# A helical minibinder on the sheet of a clostridial holo-ACP synthase

The binder covers a face of the target, holo-[acyl-carrier-protein] synthase from Clostridia, that is built mainly from β-strands. Two binder helices lie across this surface, from the target's N-terminal strand to a polar loop at the far end. All structures are computer models, and every effect on binding is predicted from them rather than measured.

Target sequence: MIIGIGTDLVEVDRMEKAASRKNFMESYFTARERELFGRRNWKIQTIAGNFAVKEAVSKALGTGIGNVRLVDVEVLRDSLGKPVVHLHGYAKSHAQALGVDRIHASISHTGQQAMAFVVAEGGGM

Starting binder sequence: GPTRSQRLAREALVLARDAIRAMRRDWRERGEPPSPESLRGLRRTREIALAVAERYGPDERWIRLVR

Modelled complex:
Amino acid sequence: MIIGIGTDLVEVDRMEKAASRKNFMESYFTARERELFGRRNWKIQTIAGNFAVKEAVSKALGTGIGNVRLVDVEVLRDSLGKPVVHLHGYAKSHAQALGVDRIHASISHTGQQAMAFVVAEGGGM
Amino acid sequence: GPTRSQRLAREALVLARDAIRAMRRDWRERGEPPSPESLRGLRRTREIALAVAERYGPDERWIRLVR
């Protein structure tokens, strides 16, 4: 069944400004995400895309920003470049309590925005 | 009435359509052609929404929202 859906849209220039703040990258992105960004030459679109997925996942889980730590929503890529979401901490336990067993995510972007689309699924069909 | 999953599948289709339209409008208005990566992302958005709709929902008219 569908547990939740979420979308988010992140402006690149606002992400650049946020990323210039001390500790922003460590506060919101895991070591593996930062390694991913390094492999992609720190392109701001990649960073903004991962952030948009974190926000969209939080919406799909029905918690809003205050309940799920965005660093606990880890966004990596498979060999085809598809976003893969790994949940940690409270985000993981909350998703398990809701019966979520799959999170589908996509990212698209322009030079100015990143868009995320998320569906959380669980409990078989 | 429709199940919760049927309602959410319809909402996913509407949200996917609106997101796709917003991204395409931005490319057009800014004169910036989409990259292959961005087009793959929109394709994934459409595919996720269609797969969900096929599993839980609704008739052909809802599927057309993301064509």
């Amino acid at each position: 069944m569908i547990i939740g859906i979420g979308t988010d849209l992140v402006e690149v220039d606002r992400m650049e400004k946020a990323a210039s703040r001390k500790n922003f990258m460590e506060s919101y992105f895991t070591a593996r995400e930062r390694e991913l960004f390094g492999r992609r030459n720190w392109k701001i679109q990649t960073i903004a895309g991962n952030f948009a997925v974190k926000e969209a996942v939080s919406k799909a889980l029905g918690t809003g920003i205050g309940n799920v730590r965005l660093v606990d929503v880890e966004v990596l890529r498979d060999s085809l470049g598809k976003p893969v979401v790994h949940l940690h901490g409270y985000a993981k336990s909350h998703a398990q309590a809701l019966g979520v067993d799959r999170i589908h995510a996509s990212i698209s972007h322009t030079g100015q925005q990143a868009m995320a689309f998320v569906v959380a699924e669980g409990g078989g069909m | 009435g429709p199940t919760r999953s049927q309602r959410l599948a319809r909402e996913a289709l509407v949200l996917a359509r609106d997101a796709i339209r917003a991204m395409r409008r931005d490319w057009r208005e800014r004169g910036e052609p989409p990259s292959p990566e961005s087009l793959r992302g929109l394709r994934r958005t459409r595919e996720i929404a269609l797969a969900v709709a096929e599993r839980y929902g609704p008739d052909e008219r809802w599927i057309r929202l993301v064509r």

Each trial edits the binder and is compared with the parent, the best design up to that point. Residues belong to the binder unless marked as the target's.

## The two ends of the site

Trial 1 combines L8I, R30M, E32D and R55H, and underperforms in silico by a wide margin. On helix 1, I8 rests against target I2 as leucine did, while M30 touches target Q112 without arginine's hydrogen bond. Loop residue 32 has little contact either way. On helix 2, H55 trades a salt bridge with target E121 for contact with target M125 and a hydrogen bond to its backbone. Losing that charge pair is one plausible cost.

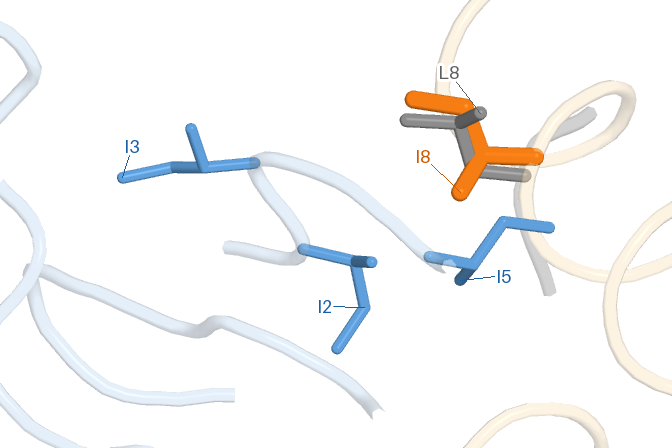
L8I beside target I2, I3 and I5, with the old side chain gray, the new one orange and target residues blue. Throughout, dashed lines are the polar contacts of just the one model drawn; the text goes by what most predictions agree on, which may be fewer bonds.

Trial 2, W27A with R30E, is expected to give a stronger binder. Alanine gives up most of tryptophan's contact with target T110. Where R30 reached only target Q112, E30 hydrogen-bonds to target T110 and the backbone of target G111 and Q112. A carboxylate suits a loop offering hydroxyl and amide donors, although the two edits cannot be separated. Both are carried forward.

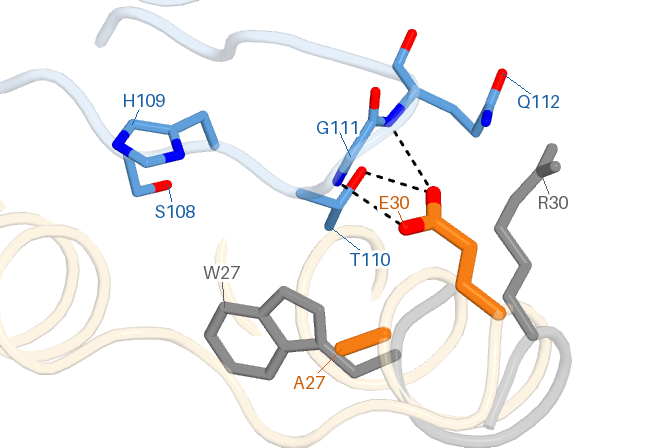
R30E and W27A at the target segment from S108 to Q112.

Trial 3 introduces D26T and E37R, with no appreciable computed change. T26, on helix 1, turns a marginal contact into packing with target T110 and a hydrogen bond to target Q113. R37, on helix 2, replaces a salt bridge to target R40 with like charges near target R40 and K43. Gain and loss may cancel, and the parent stays.

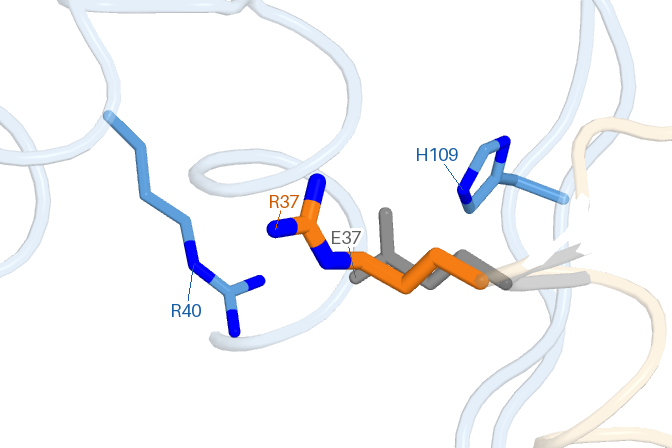
E37R near target R40 and H109.

## The strands beneath the helices

Trial 4 makes R4F, A16E, A27S and Y56R, a set computed to be strongly unfavorable. The model cannot place this binder reliably, so its new contacts are unknown. In the parent, R4 and Y56 hydrogen-bond to the target's N-terminal backbone, Y56 also bonds to target E121, A16 lies against target F117, and A27 grazes target T110. Disturbing the N-terminal contacts or putting a charge against an aromatic ring could each be costly.

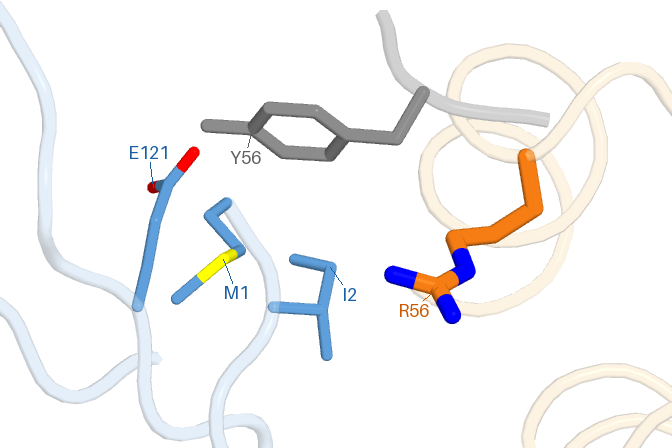
Y56R with target M1, I2 and E121.

In trial 5, S5A and L42F yield what is expected to be a much weaker binder. Alanine, early in helix 1, cannot make serine's hydrogen bond to the backbone of target I2. F42, on helix 2, meets target S108 as leucine did, while nearby S38 loses its packing with target H109. The missing bond or the bulkier ring may be responsible.

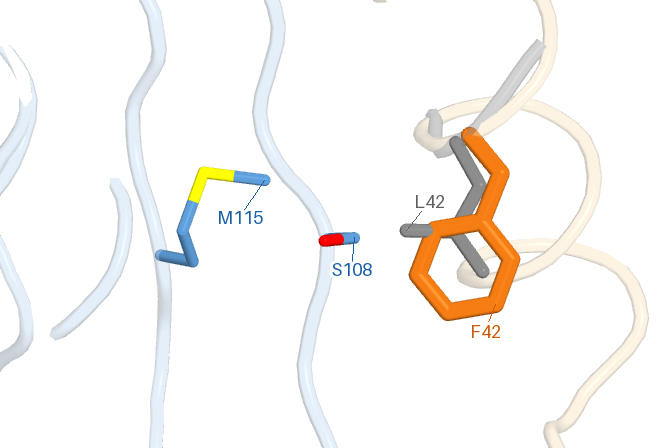
L42F beside target S108 and M115.

Trial 6 pairs A27Q with G41V and heavily underperforms in silico, leaving no dependable binding geometry. In the parent, A27 lightly brushes target T110, and G41 on helix 2 lies close to target S106, I107 and S108. Branched valine may not fit where glycine lets the helix approach the strand, but it is not tested alone.

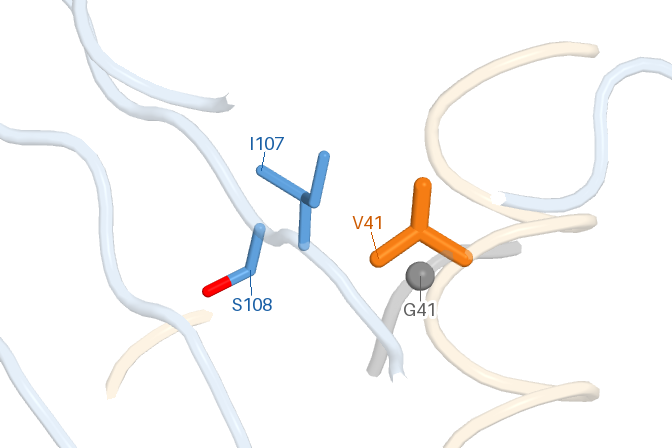
G41V facing target I107 and S108.

Trial 7, L15Y with T45K, is computed to be highly unfavorable. Y15, on helix 1, leaves target I5, keeps target T7, and reaches target F117 and the backbone of target A116. K45, on helix 2, retains threonine's contacts with target S106 and F117 and extends to target S108 and M115. Meanwhile A16 loses target F117, and A19 and M23 lose target M115. The long side chains appear to displace existing packing, so their new hydrogen bonds bring no net benefit.

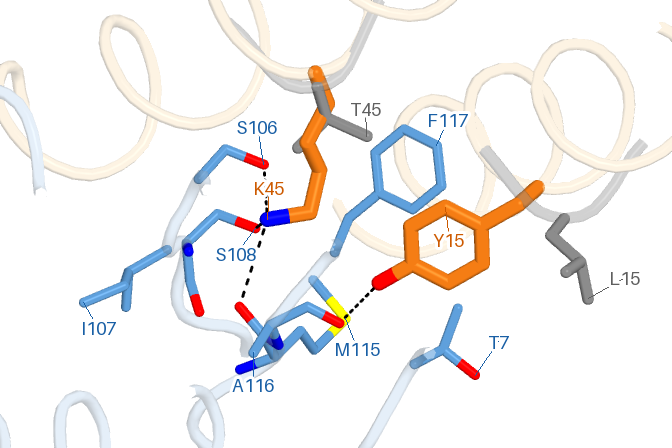
T45K and L15Y among target T7, S106, S108, M115, A116 and F117.

## Polar contacts along helix 1

With E11R and E30H, trial 8 performs on a par with the parent in silico and is not retained. Position 11 touches target I5 with either charge. H30 engages only target Q112, but D26 regains its hydrogen bond to target T110. That may compensate for the lost E30 bonds, suggesting that the loop can be held in more than one way.

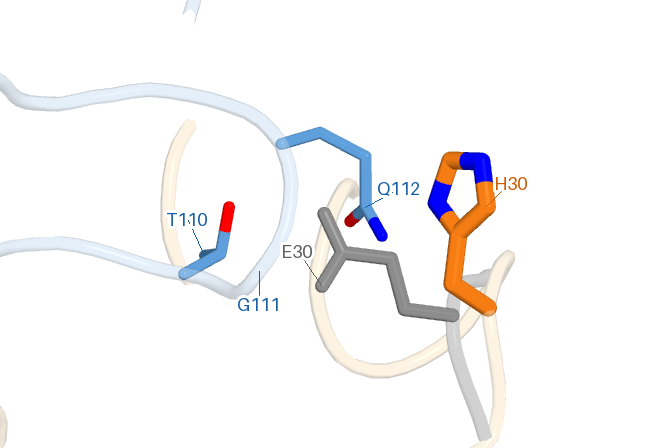
E30H at target T110, G111 and Q112.

Trial 9 brings in S5D, A22T, D26S and E29R, and outperforms the parent in silico. D5 preserves serine's hydrogen bond to the backbone of target I2 and adds contact with target M1. S26 hydrogen-bonds to target Q113, which aspartate only grazed, and M23 now reaches that residue too. Positions 22 and 29 have no persistent target contact before or after. Short polar side chains seem to suit both ends of the helix, though no single edit can be credited. All four enter the parent.

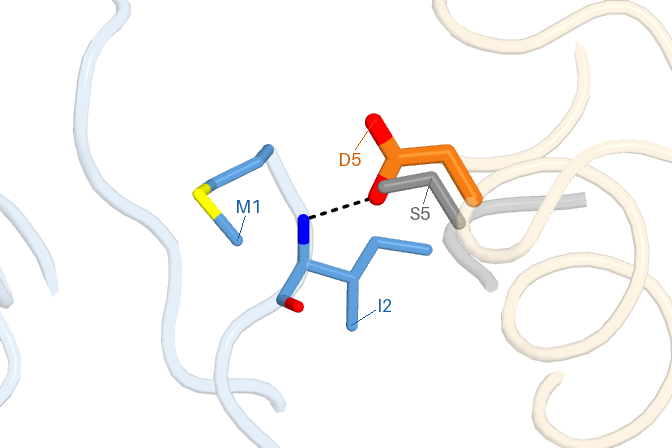
S5D beside target M1 and I2.

## The patch around target I2 and V119

Trial 10 applies E47D and V52L to helix 2 and is computed to be essentially neutral. Neither acid at position 47 engages the target consistently. L52 keeps valine's hydrophobic contacts with target I2 and V119 and extends to target E121, while A49 loses target F117. The parent is unchanged.

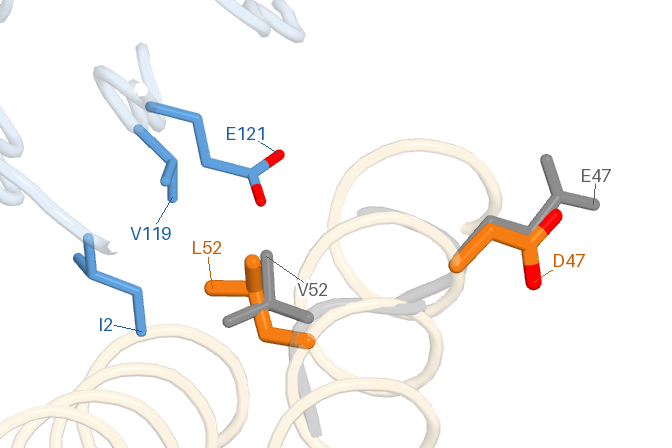
V52L and E47D, shown with target I2, V119 and E121.

Trial 11, D5E with A49T, is expected to produce a weaker binder. The longer E5 still touches target M1 but misses the backbone hydrogen bond to target I2. T49 meets target F117 as alanine did, yet V52 loses target I2 and V119, perhaps because the added bulk lifts helix 2. As with S5A, a setback accompanies loss of the position 5 bond, again alongside another edit.

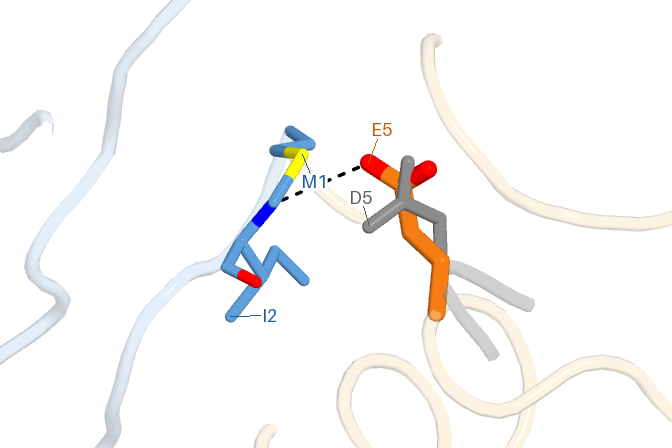
D5E beside target M1 and I2.

In trial 12, V52L returns with P58V, and the combination is computed to be favorable. L52 again adds target E121 to its contacts, while A12 loses target I5 and A49 loses target F117. Loop position 58 makes no lasting target contact as proline or valine. Since V52L brought no gain alongside E47D, the contacts do not explain this result; an effect on the binder's own loop is possible. Both edits are kept.

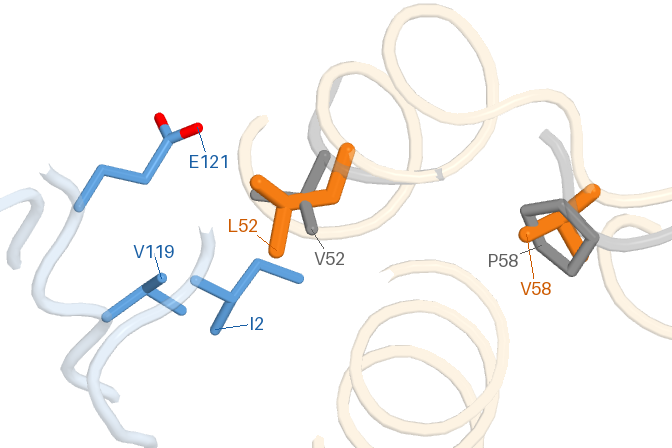
V52L and P58V, shown with target I2, V119 and E121.

## The T110 loop and its flanking strands

Trial 13 comprises M23Y, S26Q, E30Q and R44E, and underperforms in silico. Y23 gains a backbone hydrogen bond to target H109 but loses methionine's reach to target Q113 and M115. Q26 drops the bond to target Q113, whereas Q30 remains bonded to the loop. On helix 2, E44 still touches target K82 but lacks arginine's bond to the backbone of target L80. A rigid ring may follow this surface less well than flexible methionine.

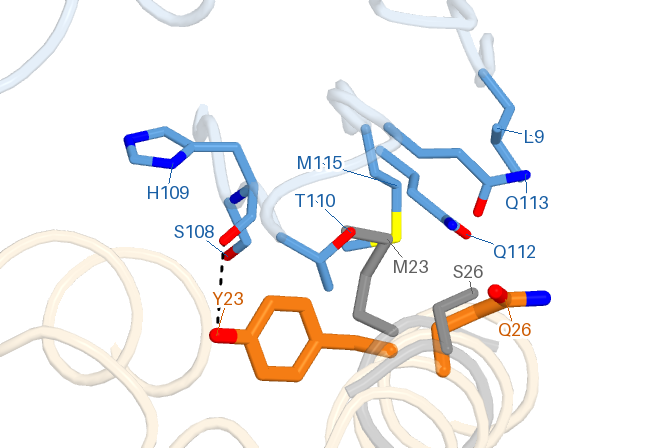
M23Y and S26Q near target S108, H109, T110, Q112, Q113 and M115.

Trial 14 introduces A9K, E11W, M23T and R55I, and the expected result is a far weaker binder. K9, like alanine, only skims target I2, and W11 has less contact with target I5 than glutamate had. T23 hydrogen-bonds to target S108 but abandons methionine's other partners. I55 loses target M125 and the salt bridge to target E121, and R4 and D5 lose their bonds to target I2. Both ends of the interface appear to loosen.

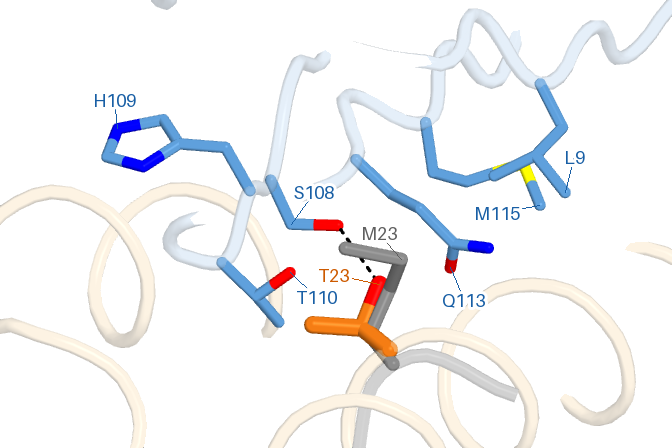
M23T with target L9, S108, H109, T110, Q113 and M115.

The edits of trial 15, A19R, T22I, E30P and I48L, are computed to be unfavorable. R19 keeps target M115 and reaches target T7 and L9, while position 22 shifts from target M115 to target L9. P30 loses the loop contacts and may distort the helix, although S26 picks up bonds to target T110 and Q112. L48 retains target H104, A105 and F117 but misses target V119. E11 and L15 also leave target I5, so the hydrophobic fit may suffer in several places.

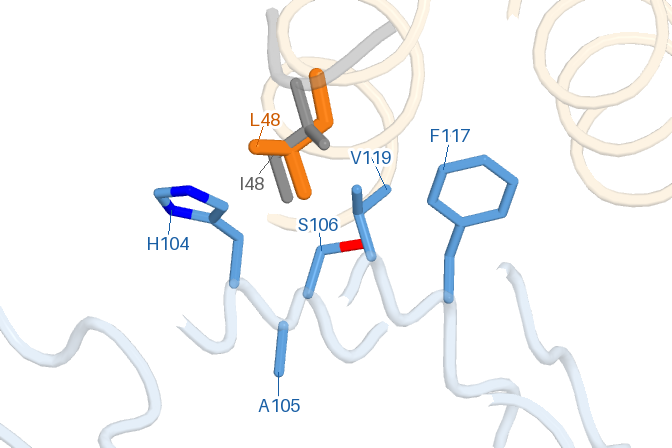
I48L over target H104, A105, S106, F117 and V119.

Trial 16, E30T with T45N, is expected to bind more weakly. Threonine at 30 appears too short to reach the loop that glutamate held. N45 stays against target F117 but loses the hydrogen bond to target S106. E11 and L15 again leave target I5, and A12 replaces A16 against target F117. Each edit removes hydrogen bonding, so either could contribute.

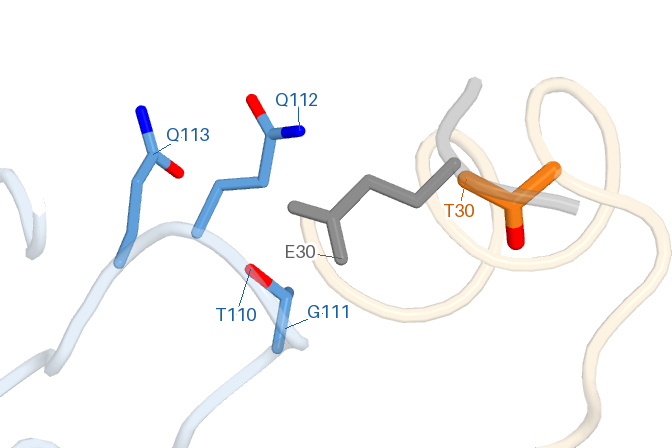
E30T near target T110, G111, Q112 and Q113.

Trial 17 makes M23R, E30K, E37M and Y56H, and underperforms sharply in silico. R23 touches target T110 and bonds to target Q113 but leaves target S108, H109 and M115. K30 merely touches target Q112, as lysine cannot accept the loop's hydrogen bonds. M37 exchanges the salt bridge to target R40 for contact with target H109. H56 stays against target M1 and I2 without tyrosine's bonds to target M1 and E121. These losses probably add up.

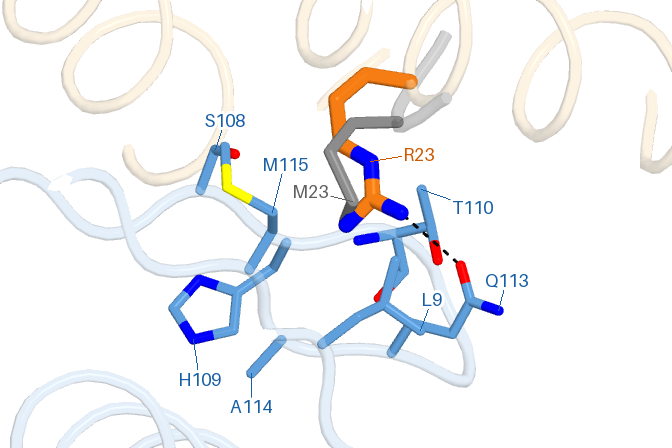
M23R with target L9, S108, H109, T110, Q113 and M115.

Trial 18 pairs A19I with S38L and leaves computed binding about the same. I19, on helix 1, adds target T7 and F117 to alanine's contact with target M115. L38, on helix 2, gives up a backbone hydrogen bond to target H109 and rests against target S108, to which the G41 backbone now bonds. M23 loses target T110 and Q113, and L42 loses target S108. Contacts seem redistributed more than improved, and the parent stays.

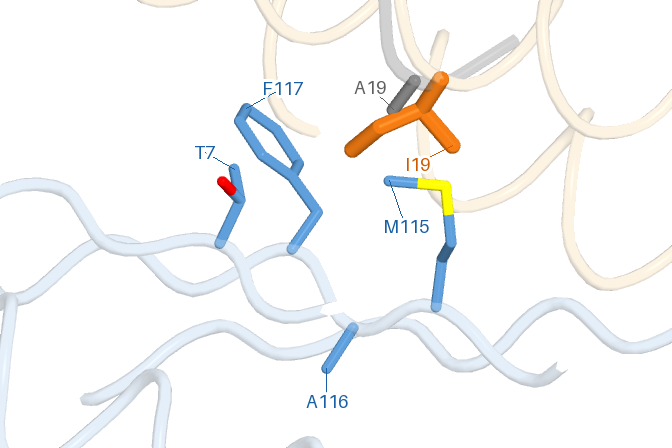
A19I beside target T7, M115, A116 and F117.

## The resulting interface

The best design is the one from trial 12, carrying S5D, A22T, D26S, W27A, E29R, R30E, V52L and P58V. It far outperforms the starting binder in silico, and its interface is modelled with confidence.

Final binder sequence: GPTRDQRLAREALVLARDAIRTMRRSARREGEPPSPESLRGLRRTREIALALAERYGVDERWIRLVR

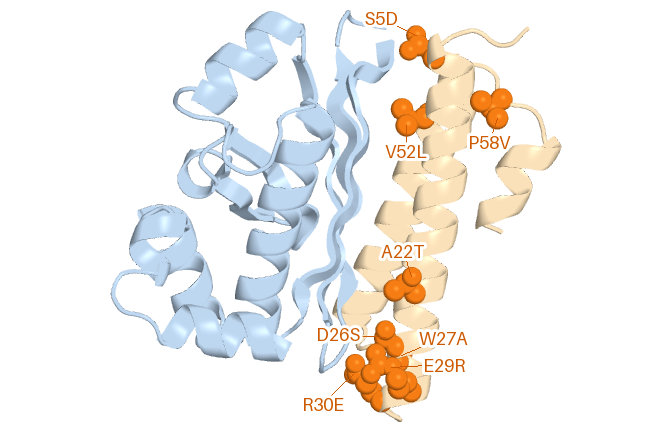
The final complex, with the target pale blue, the binder pale orange and side chains that differ from the start as orange spheres.

Because edits always come in groups, the preferences at individual positions are inferences. Across the sheet, the predictions favor aliphatic side chains: L8 and L15 over target I2 and I5, A16 and I48 against target F117, and valine or leucine at 52 over target V119. Position 19 accommodates alanine or isoleucine against target M115. T45 adds a hydrogen bond to target S106, and flexible M23 links the strands to the loop; every design replacing either one is predicted to be weaker.

Around the target's N-terminus, the predictions favor backbone hydrogen bonds from R4, Y56 and a short polar residue at 5, with R55 and Y56 engaging target E121. At the loop, they favor E30 with small neighbors at 26 and 27, though histidine at 30 is tolerated in one combination.

The predictions argue against added bulk at 15, 41, 42 and 45, a charge facing target F117, and residues at 30 that cannot hydrogen-bond to the loop. Above all, they disfavor new contacts that come at the expense of the existing fit against the sheet.